The target is a bacterial tRNA dimethylallyltransferase, an enzyme that modifies transfer RNA. Its site consists mostly of helices, with adjoining loops, and mixes nonpolar side chains with many arginines and lysines.

Target sequence: MLIENPVLVLIGPTAVGKTDLSLAIARKFGCEIVSVDSMQVYRYMDIGTAKIEPELRREIPHHLIDIVDPDQPYHAARFVEDALAAIRRIHQRNALPLLTGGTGLYLRALLHGLFTGGESDPAVRRELTERLHEEGSDMLYRELSACDRQTAGRLHPHDTARIIRALEVYQITGTPLSSHLEQQSAAGKIAFARVLSIGLDCPRPVLYERINRRARKMIDSGLEQEVRGLLQRGYCPELKSMQAIGYRHMLTYLSGNWSREQLLEQLARDTRRYAKRQMTWFRKDQTITWLPVSDTGRLLNHIGGWLKGTVSPHM

Starting design, a 64-residue minibinder: PPEGDEKLSFEEAAEELQKKYDYYGPINFLYAMQDFLEFYEENLDDDVYSRIMDIIYKLWKENS

Predicted complex (target, then binder):
Amino acid sequence: MLIENPVLVLIGPTAVGKTDLSLAIARKFGCEIVSVDSMQVYRYMDIGTAKIEPELRREIPHHLIDIVDPDQPYHAARFVEDALAAIRRIHQRNALPLLTGGTGLYLRALLHGLFTGGESDPAVRRELTERLHEEGSDMLYRELSACDRQTAGRLHPHDTARIIRALEVYQITGTPLSSHLEQQSAAGKIAFARVLSIGLDCPRPVLYERINRRARKMIDSGLEQEVRGLLQRGYCPELKSMQAIGYRHMLTYLSGNWSREQLLEQLARDTRRYAKRQMTWFRKDQTITWLPVSDTGRLLNHIGGWLKGTVSPHM
Amino acid sequence: PPEGDEKLSFEEAAEELQKKYDYYGPINFLYAMQDFLEFYEENLDDDVYSRIMDIIYKLWKENS
């Protein structure tokens, strides 16, 4: 499947200023925003994820914010499905999709396509491994042949790792691995004819000062009340969403292990480290055009020229 | 999995990435990579992280 209509991408580290620039781009070029963020998908997790305020979302449509509960799994494969659906709806409205965020894994999975066979469950895999030991590979292969003939036909009866994986997928999802592969092969063959990827460049001292200020603002704006509210709703501290930056720090503070000063210090430090990791991810992608975050005019001119066909994304 | 501040060498991190890749198989490279990062990225110094990401990008191209 070829997506012929243009797609814009605006990426950068946390706190760099993506939100204000994304709104400026969207107002000028008629964009709807698709959030590329592994945490903003979660309802009720607003302050700690620096989620854009609802009023601004009503002015400029934002997609993939508040789409799952904190106890629901969300991963790159689901992001690809949700983002493609959003992109198609935006194009049907004759608007321009603007993908913006900092989750490099999600963006790369969308733009460069990658096959996935579904989630893993250690308890299911352990049970299947024990059955392999007790019943033998031939028995598990016959079971696979009954539920997923196409996968079984590609595997040697003693390819135990792949037999177990195929049975795990079927047991977890109720759908054969071959059916997942067919759907994802079609999606993984999705190509984008016109993509402009812009990365926001910011001097490290300036970025780190913004991160430190943002950490203080999160605490002062009521991150404690937000986390207490999540606990009151029944979201267990051990949830993956609750262990993200900000939320795990607040949980440690609430347990009595940290002072408020230690909370702020650890939150800011880990956020700076996360931003550095985001940049490591993005700098390895040669398709990204890096522009200064401080030069909105240059950014808008570059986008305008690209839409007209007078500027190459790689020039 | 290592305790919070313990750091892996490049060789140890590459070995753990290989274990995740073997566990999920080549069909599930995306899950192997996501699982590795969730388990270990806090235990990697920045230079080790960068070298591991070079491996991940290379494997990504080979599995695309």

All structures and binding outcomes here come from computation, not experiment. Target residues are always marked as such; all others belong to the binder.

## Round 1

What's the likely effect of E41Q and Y57F on the starting design?

Result: Likely a large gain in predicted binding, and this variant becomes the running best. In helix 3, Y57 hydrogen-bonds to target W281. F57 lacks the hydroxyl and instead rests against that tryptophan, keeping contact with target R108 and K284. Loop residue 41 keeps its backbone hydrogen bond to target R277. A nonpolar ring may suit position 57 better, though the two mutations are not tested separately.

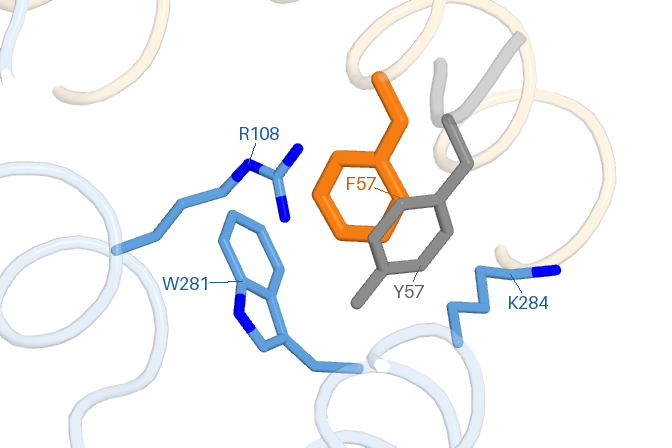
Y57F beside target R108, W281 and K284, with the old side chain gray, the new one orange and target residues blue. These views use one predicted model apiece and draw its polar contacts as dashes; a bond that most other predictions lack is treated as absent in the text.

## Round 2

Do Q34E, E42V and M53E together raise, lower or preserve binding?

Result: They sharply lower predicted binding, and the variant cannot be placed reliably. In the running best, Q34 in helix 2 hydrogen-bonds to the backbone of target Y74 and A76, loop residue E42 pairs with target R248, and M53 in helix 3 lies against target W281 and K284. Removing a salt bridge and charging two packed positions could each contribute.

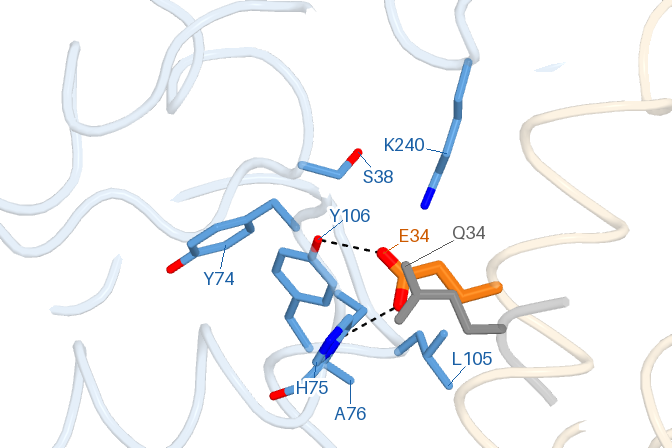
Q34E with target Y74, H75, A76 and L105.

## Round 3

True or false: W60L would cost the binder some of its binding.

Result: True, with a large predicted loss. From helix 3, W60 spans target L105, R108 and A109 and hydrogen-bonds to the backbone of target H112. Leucine reaches only target R108. This lone mutation suggests that the site favors tryptophan's broad ring, its NH donor, or both.

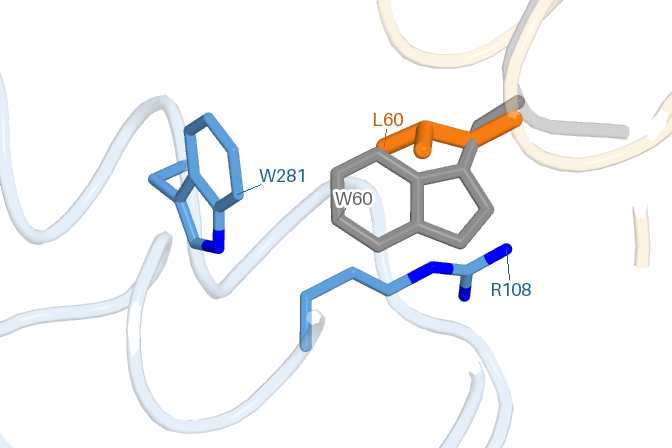
W60L near target R108 and W281, with the old binder laid onto the new pose.

## Round 4

In which direction do I27M, L37A and L44F push binding?

Result: Steeply downward in the prediction, with no dependable bound arrangement. Beforehand, loop residue I27 touches target G117 and L177, L37 in helix 2 sits against target L105 and W281, and the backbone of loop residue L44 hydrogen-bonds to target R277. Alanine may leave a hydrophobic gap at 37, but the other mutations could share the blame.

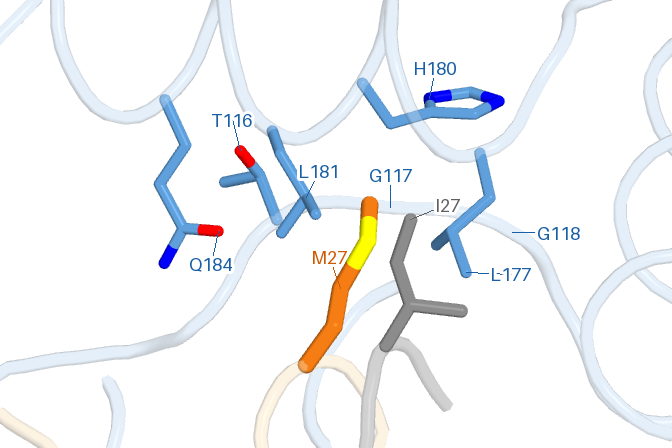
I27M among target G117, L177, H180 and L181.

## Round 5

What's the likely effect of Q34E with D46P?

Result: Likely a large loss in predicted binding, and the binder's placement is uncertain. D46, at the start of helix 3, forms salt bridges with target K276 and R277 that proline cannot make. Glutamate at 34 lacks glutamine's amide donor for bonding to the target backbone. Q34E also appears in round 2, which makes it a suspect without isolating it.

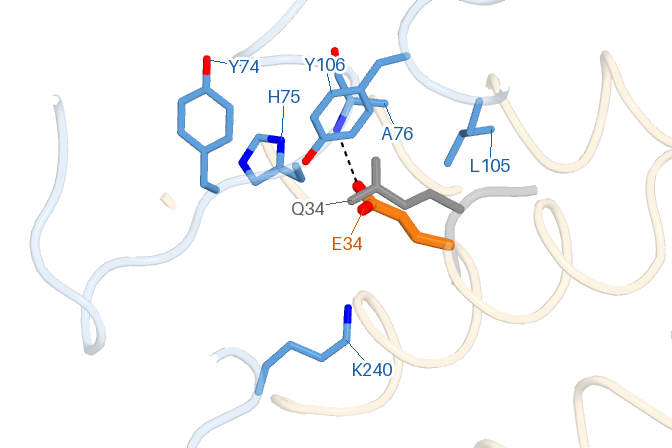
Q34E near target Y74, H75, A76 and K240.

## Round 6

Do Y24Q and I27S raise, lower or preserve binding?

Result: They are predicted to lower it greatly. Y24 in helix 1 leans on target S120, whereas glutamine finds no lasting partner. Serine at 27 trades isoleucine's contacts with target G117 and L177 for one with target L181. Nearby, Y23 loses its backbone hydrogen bond to target R125. Smaller polar side chains probably cover this part of the site less well.

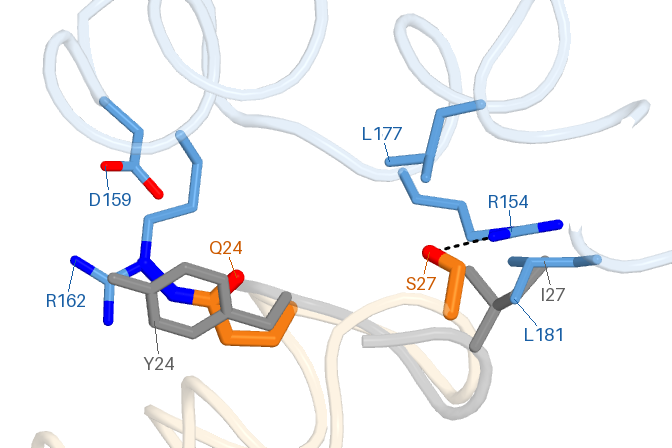
I27S and Y24Q with target R162, L177 and L181, the old binder overlaid on the new pose.

## Round 7

True or false: D45L, Y49G and S50R together would weaken binding.

Result: True; predicted binding falls a long way, and no trustworthy complex emerges. Loop residue D45 only grazes target R277, but in helix 3, Y49 lies across target R277 and T280 and S50 hydrogen-bonds to target K284. Glycine removes a ring and may loosen the helix, while arginine brings positive charge toward an already positive surface.

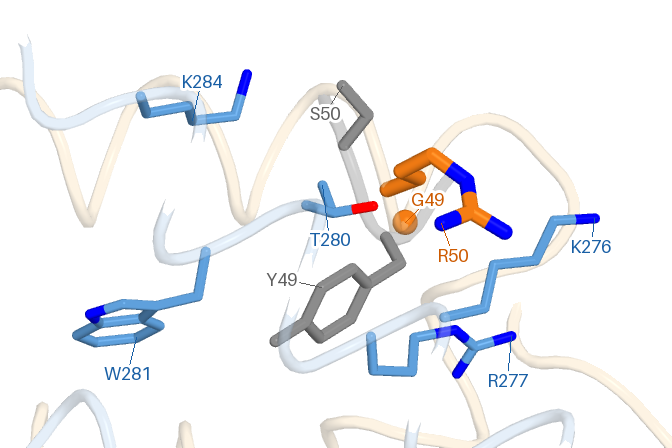
S50R and Y49G near target R277, T280 and K284, with the variant laid onto the earlier design's pose.

## Round 8

In which direction do G25D, D54R and F57L push binding?

Result: Far downward, by prediction, leaving the binding mode unresolved. D54R replaces a helix 3 salt bridge to target K284 with possible repulsion, and F57L removes the ring lying against target R108, W281 and K284. Loop residue G25 has no consistent target partner, so contacts say little about its role.

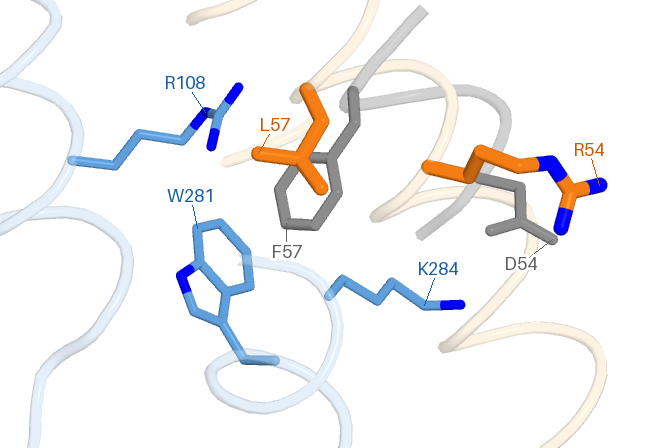
F57L and D54R beside target R108, W281 and K284, with the variant overlaid on the earlier design's pose.

## Round 9

What's the likely effect of E38R, L44G and S50F?

Result: Likely a large loss in predicted binding, with no reliable fit to the target. E38 in helix 2 forms a salt bridge with target K240, which arginine would tend to repel. Phenylalanine at 50 cannot reproduce serine's hydrogen bond to target K284, and glycine at 44 may slacken the loop bonded to target R277. Any of these could matter.

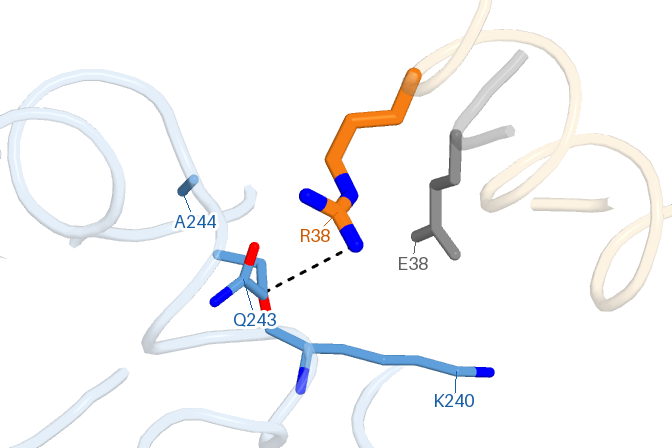
E38R with target K240, Q243 and A244.

## Round 10

Does N28G raise, lower or preserve binding?

Result: It raises predicted binding greatly, and the running best now carries N28G. In the loop before helix 2, N28 rests against target R165; glycine only brushes target G117, G118 and R165. Its neighbors gain, however: Y23 hydrogen-bonds to target S120, and I27 meets target G118. Glycine's small size and backbone freedom may let the two chains settle together more comfortably.

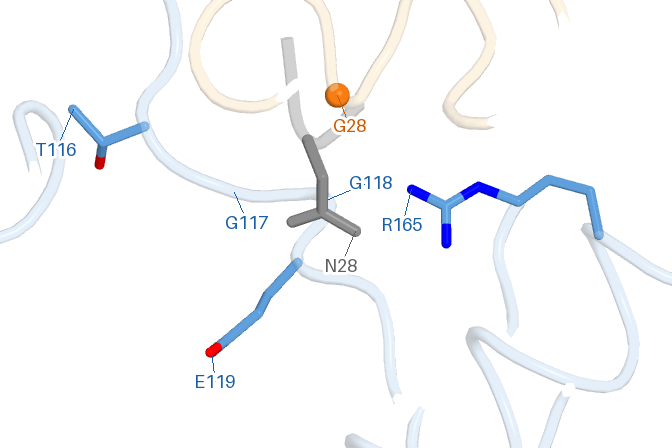
N28G beside target G117, G118 and R165.

## Round 11

True or false: F29L, M33I and Q41E would cost the binder some binding.

Result: False; predicted binding improves, and all three carry forward. In helix 2, L29 keeps phenylalanine's contact with target L114, and I33 lightly touches target L105 and L114. Restoring E41 brings a backbone hydrogen bond to target R277 and puts negative charge near that arginine, which may help. Individual contributions are unclear, but the gain in round 1 evidently does not require keeping Q41.

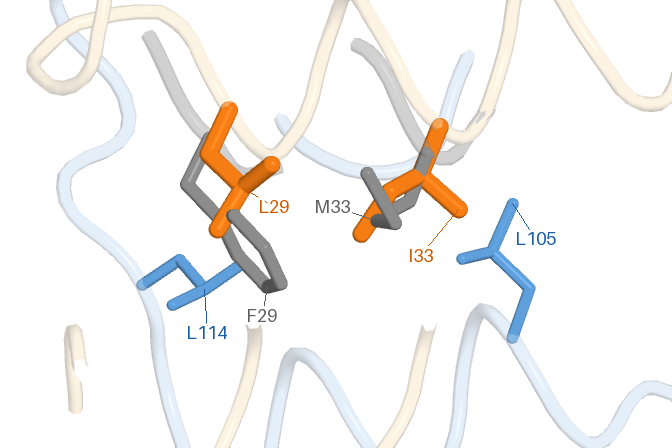
F29L and M33I with target L105 and L114.

## Round 12

In which direction do Y31S, D46P and M53L push binding?

Result: Upward in the prediction, giving a new running best. In helix 2, S31 gives up tyrosine's broad contacts but hydrogen-bonds to the backbone of target G118. L53 adds target T280 to its partners, target W281 and K284. P46 still touches target K276 but loses aspartate's salt bridges, while E41 and E42 now pair with target R277 and may compensate. Proline often fits at the start of a helix, and its acceptance here adds to the suspicion of Q34E in round 5.

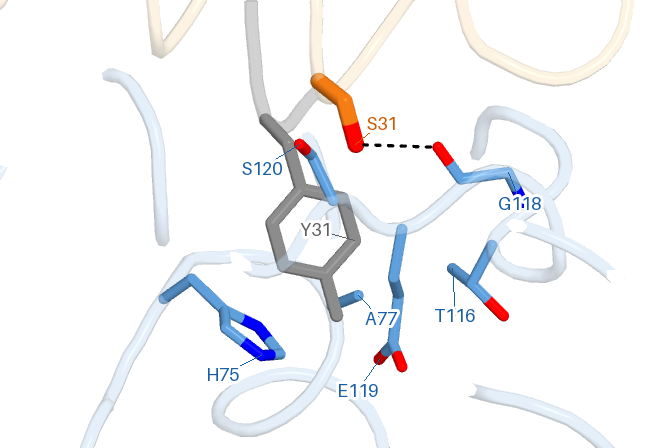
Y31S near target A77, T116, G118 and E119.

## Round 13

What's the likely effect of I27P with S31Y?

Result: Likely no real change in predicted binding, so the running best stays. P27 contacts target L181 in place of target G118, L177 and H180. Y31 exchanges serine's hydrogen bond for contact with target H75, A77, G118 and E119. The mutations may each be neutral, or they may offset one another.

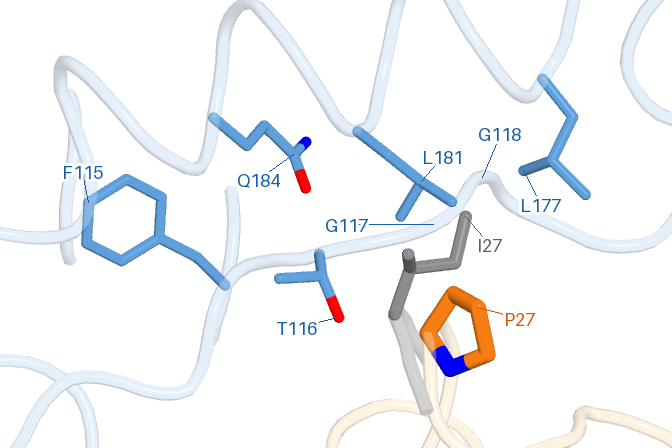
I27P among target G118, L177 and L181.

## Round 14

Do P26T, Q34F and P46Y raise, lower or preserve binding?

Result: They lower predicted binding severely, and no convincing placement is found. Q34 fits against target H75 and L105 and hydrogen-bonds to the backbone of target A76; phenylalanine is bulkier and cannot make that bond. P46 touches target K276, while loop residue P26 has no stable contact. Replacing either proline could also alter the backbone, so the cause remains open.

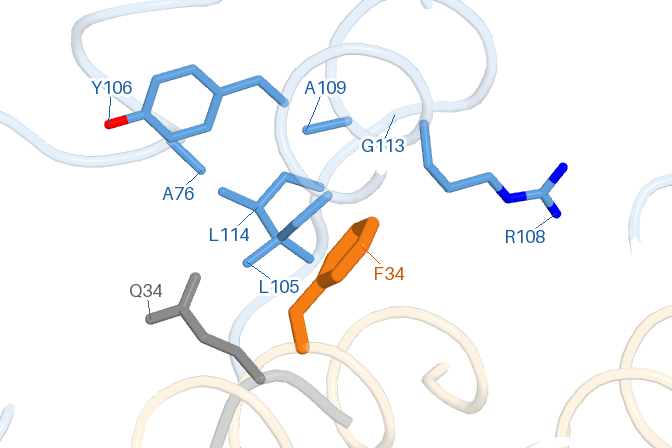
Q34F with target A76, L105, Y106 and A109.

## What the predictions favor

The best design overall comes from round 12 and is predicted to bind far better than the start. It carries N28G, F29L, Y31S, M33I, D46P, M53L and Y57F.

Final sequence: PPEGDEKLSFEEAAEELQKKYDYYGPIGLLSAIQDFLEFYEENLDPDVYSRILDIIFKLWKENS

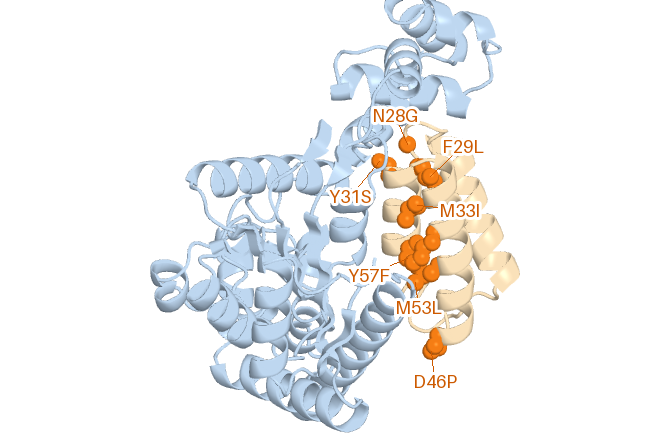
The whole final complex, with the target pale blue, the binder pale orange and side chains that differ from the start as orange spheres.

The predictions favor a nonpolar center. W60 and L30 cover the region around target A109 and L114, while L37, L53 and F57 gather around target W281. Glutamine at 34 supplies a hydrogen bond to the target backbone. Toward helix 1, glycine is preferred at 28, with Y23, Y24 and I27 providing contact nearby. Tryptophan at 60 and glycine at 28 have the clearest support, since each position is tested alone.

Around this center, the predictions favor acidic side chains facing positive ones: E38 with target K240, E41 and E42 with target R277, E42 also with target R248, and D54 with target K284. Y49 adds a ring against target R277 and T280, and S50 a small hydrogen-bonding partner for target K284. Position 31 appears more tolerant, and 46 accepts proline.

The predictions argue against shrinking W60 to leucine. With less certainty, because these mutations come in groups, they also disfavor reversing the acidic charges, putting glutamate or phenylalanine at 34, charging position 53, and stripping bulk from 24, 37, 49 or 57.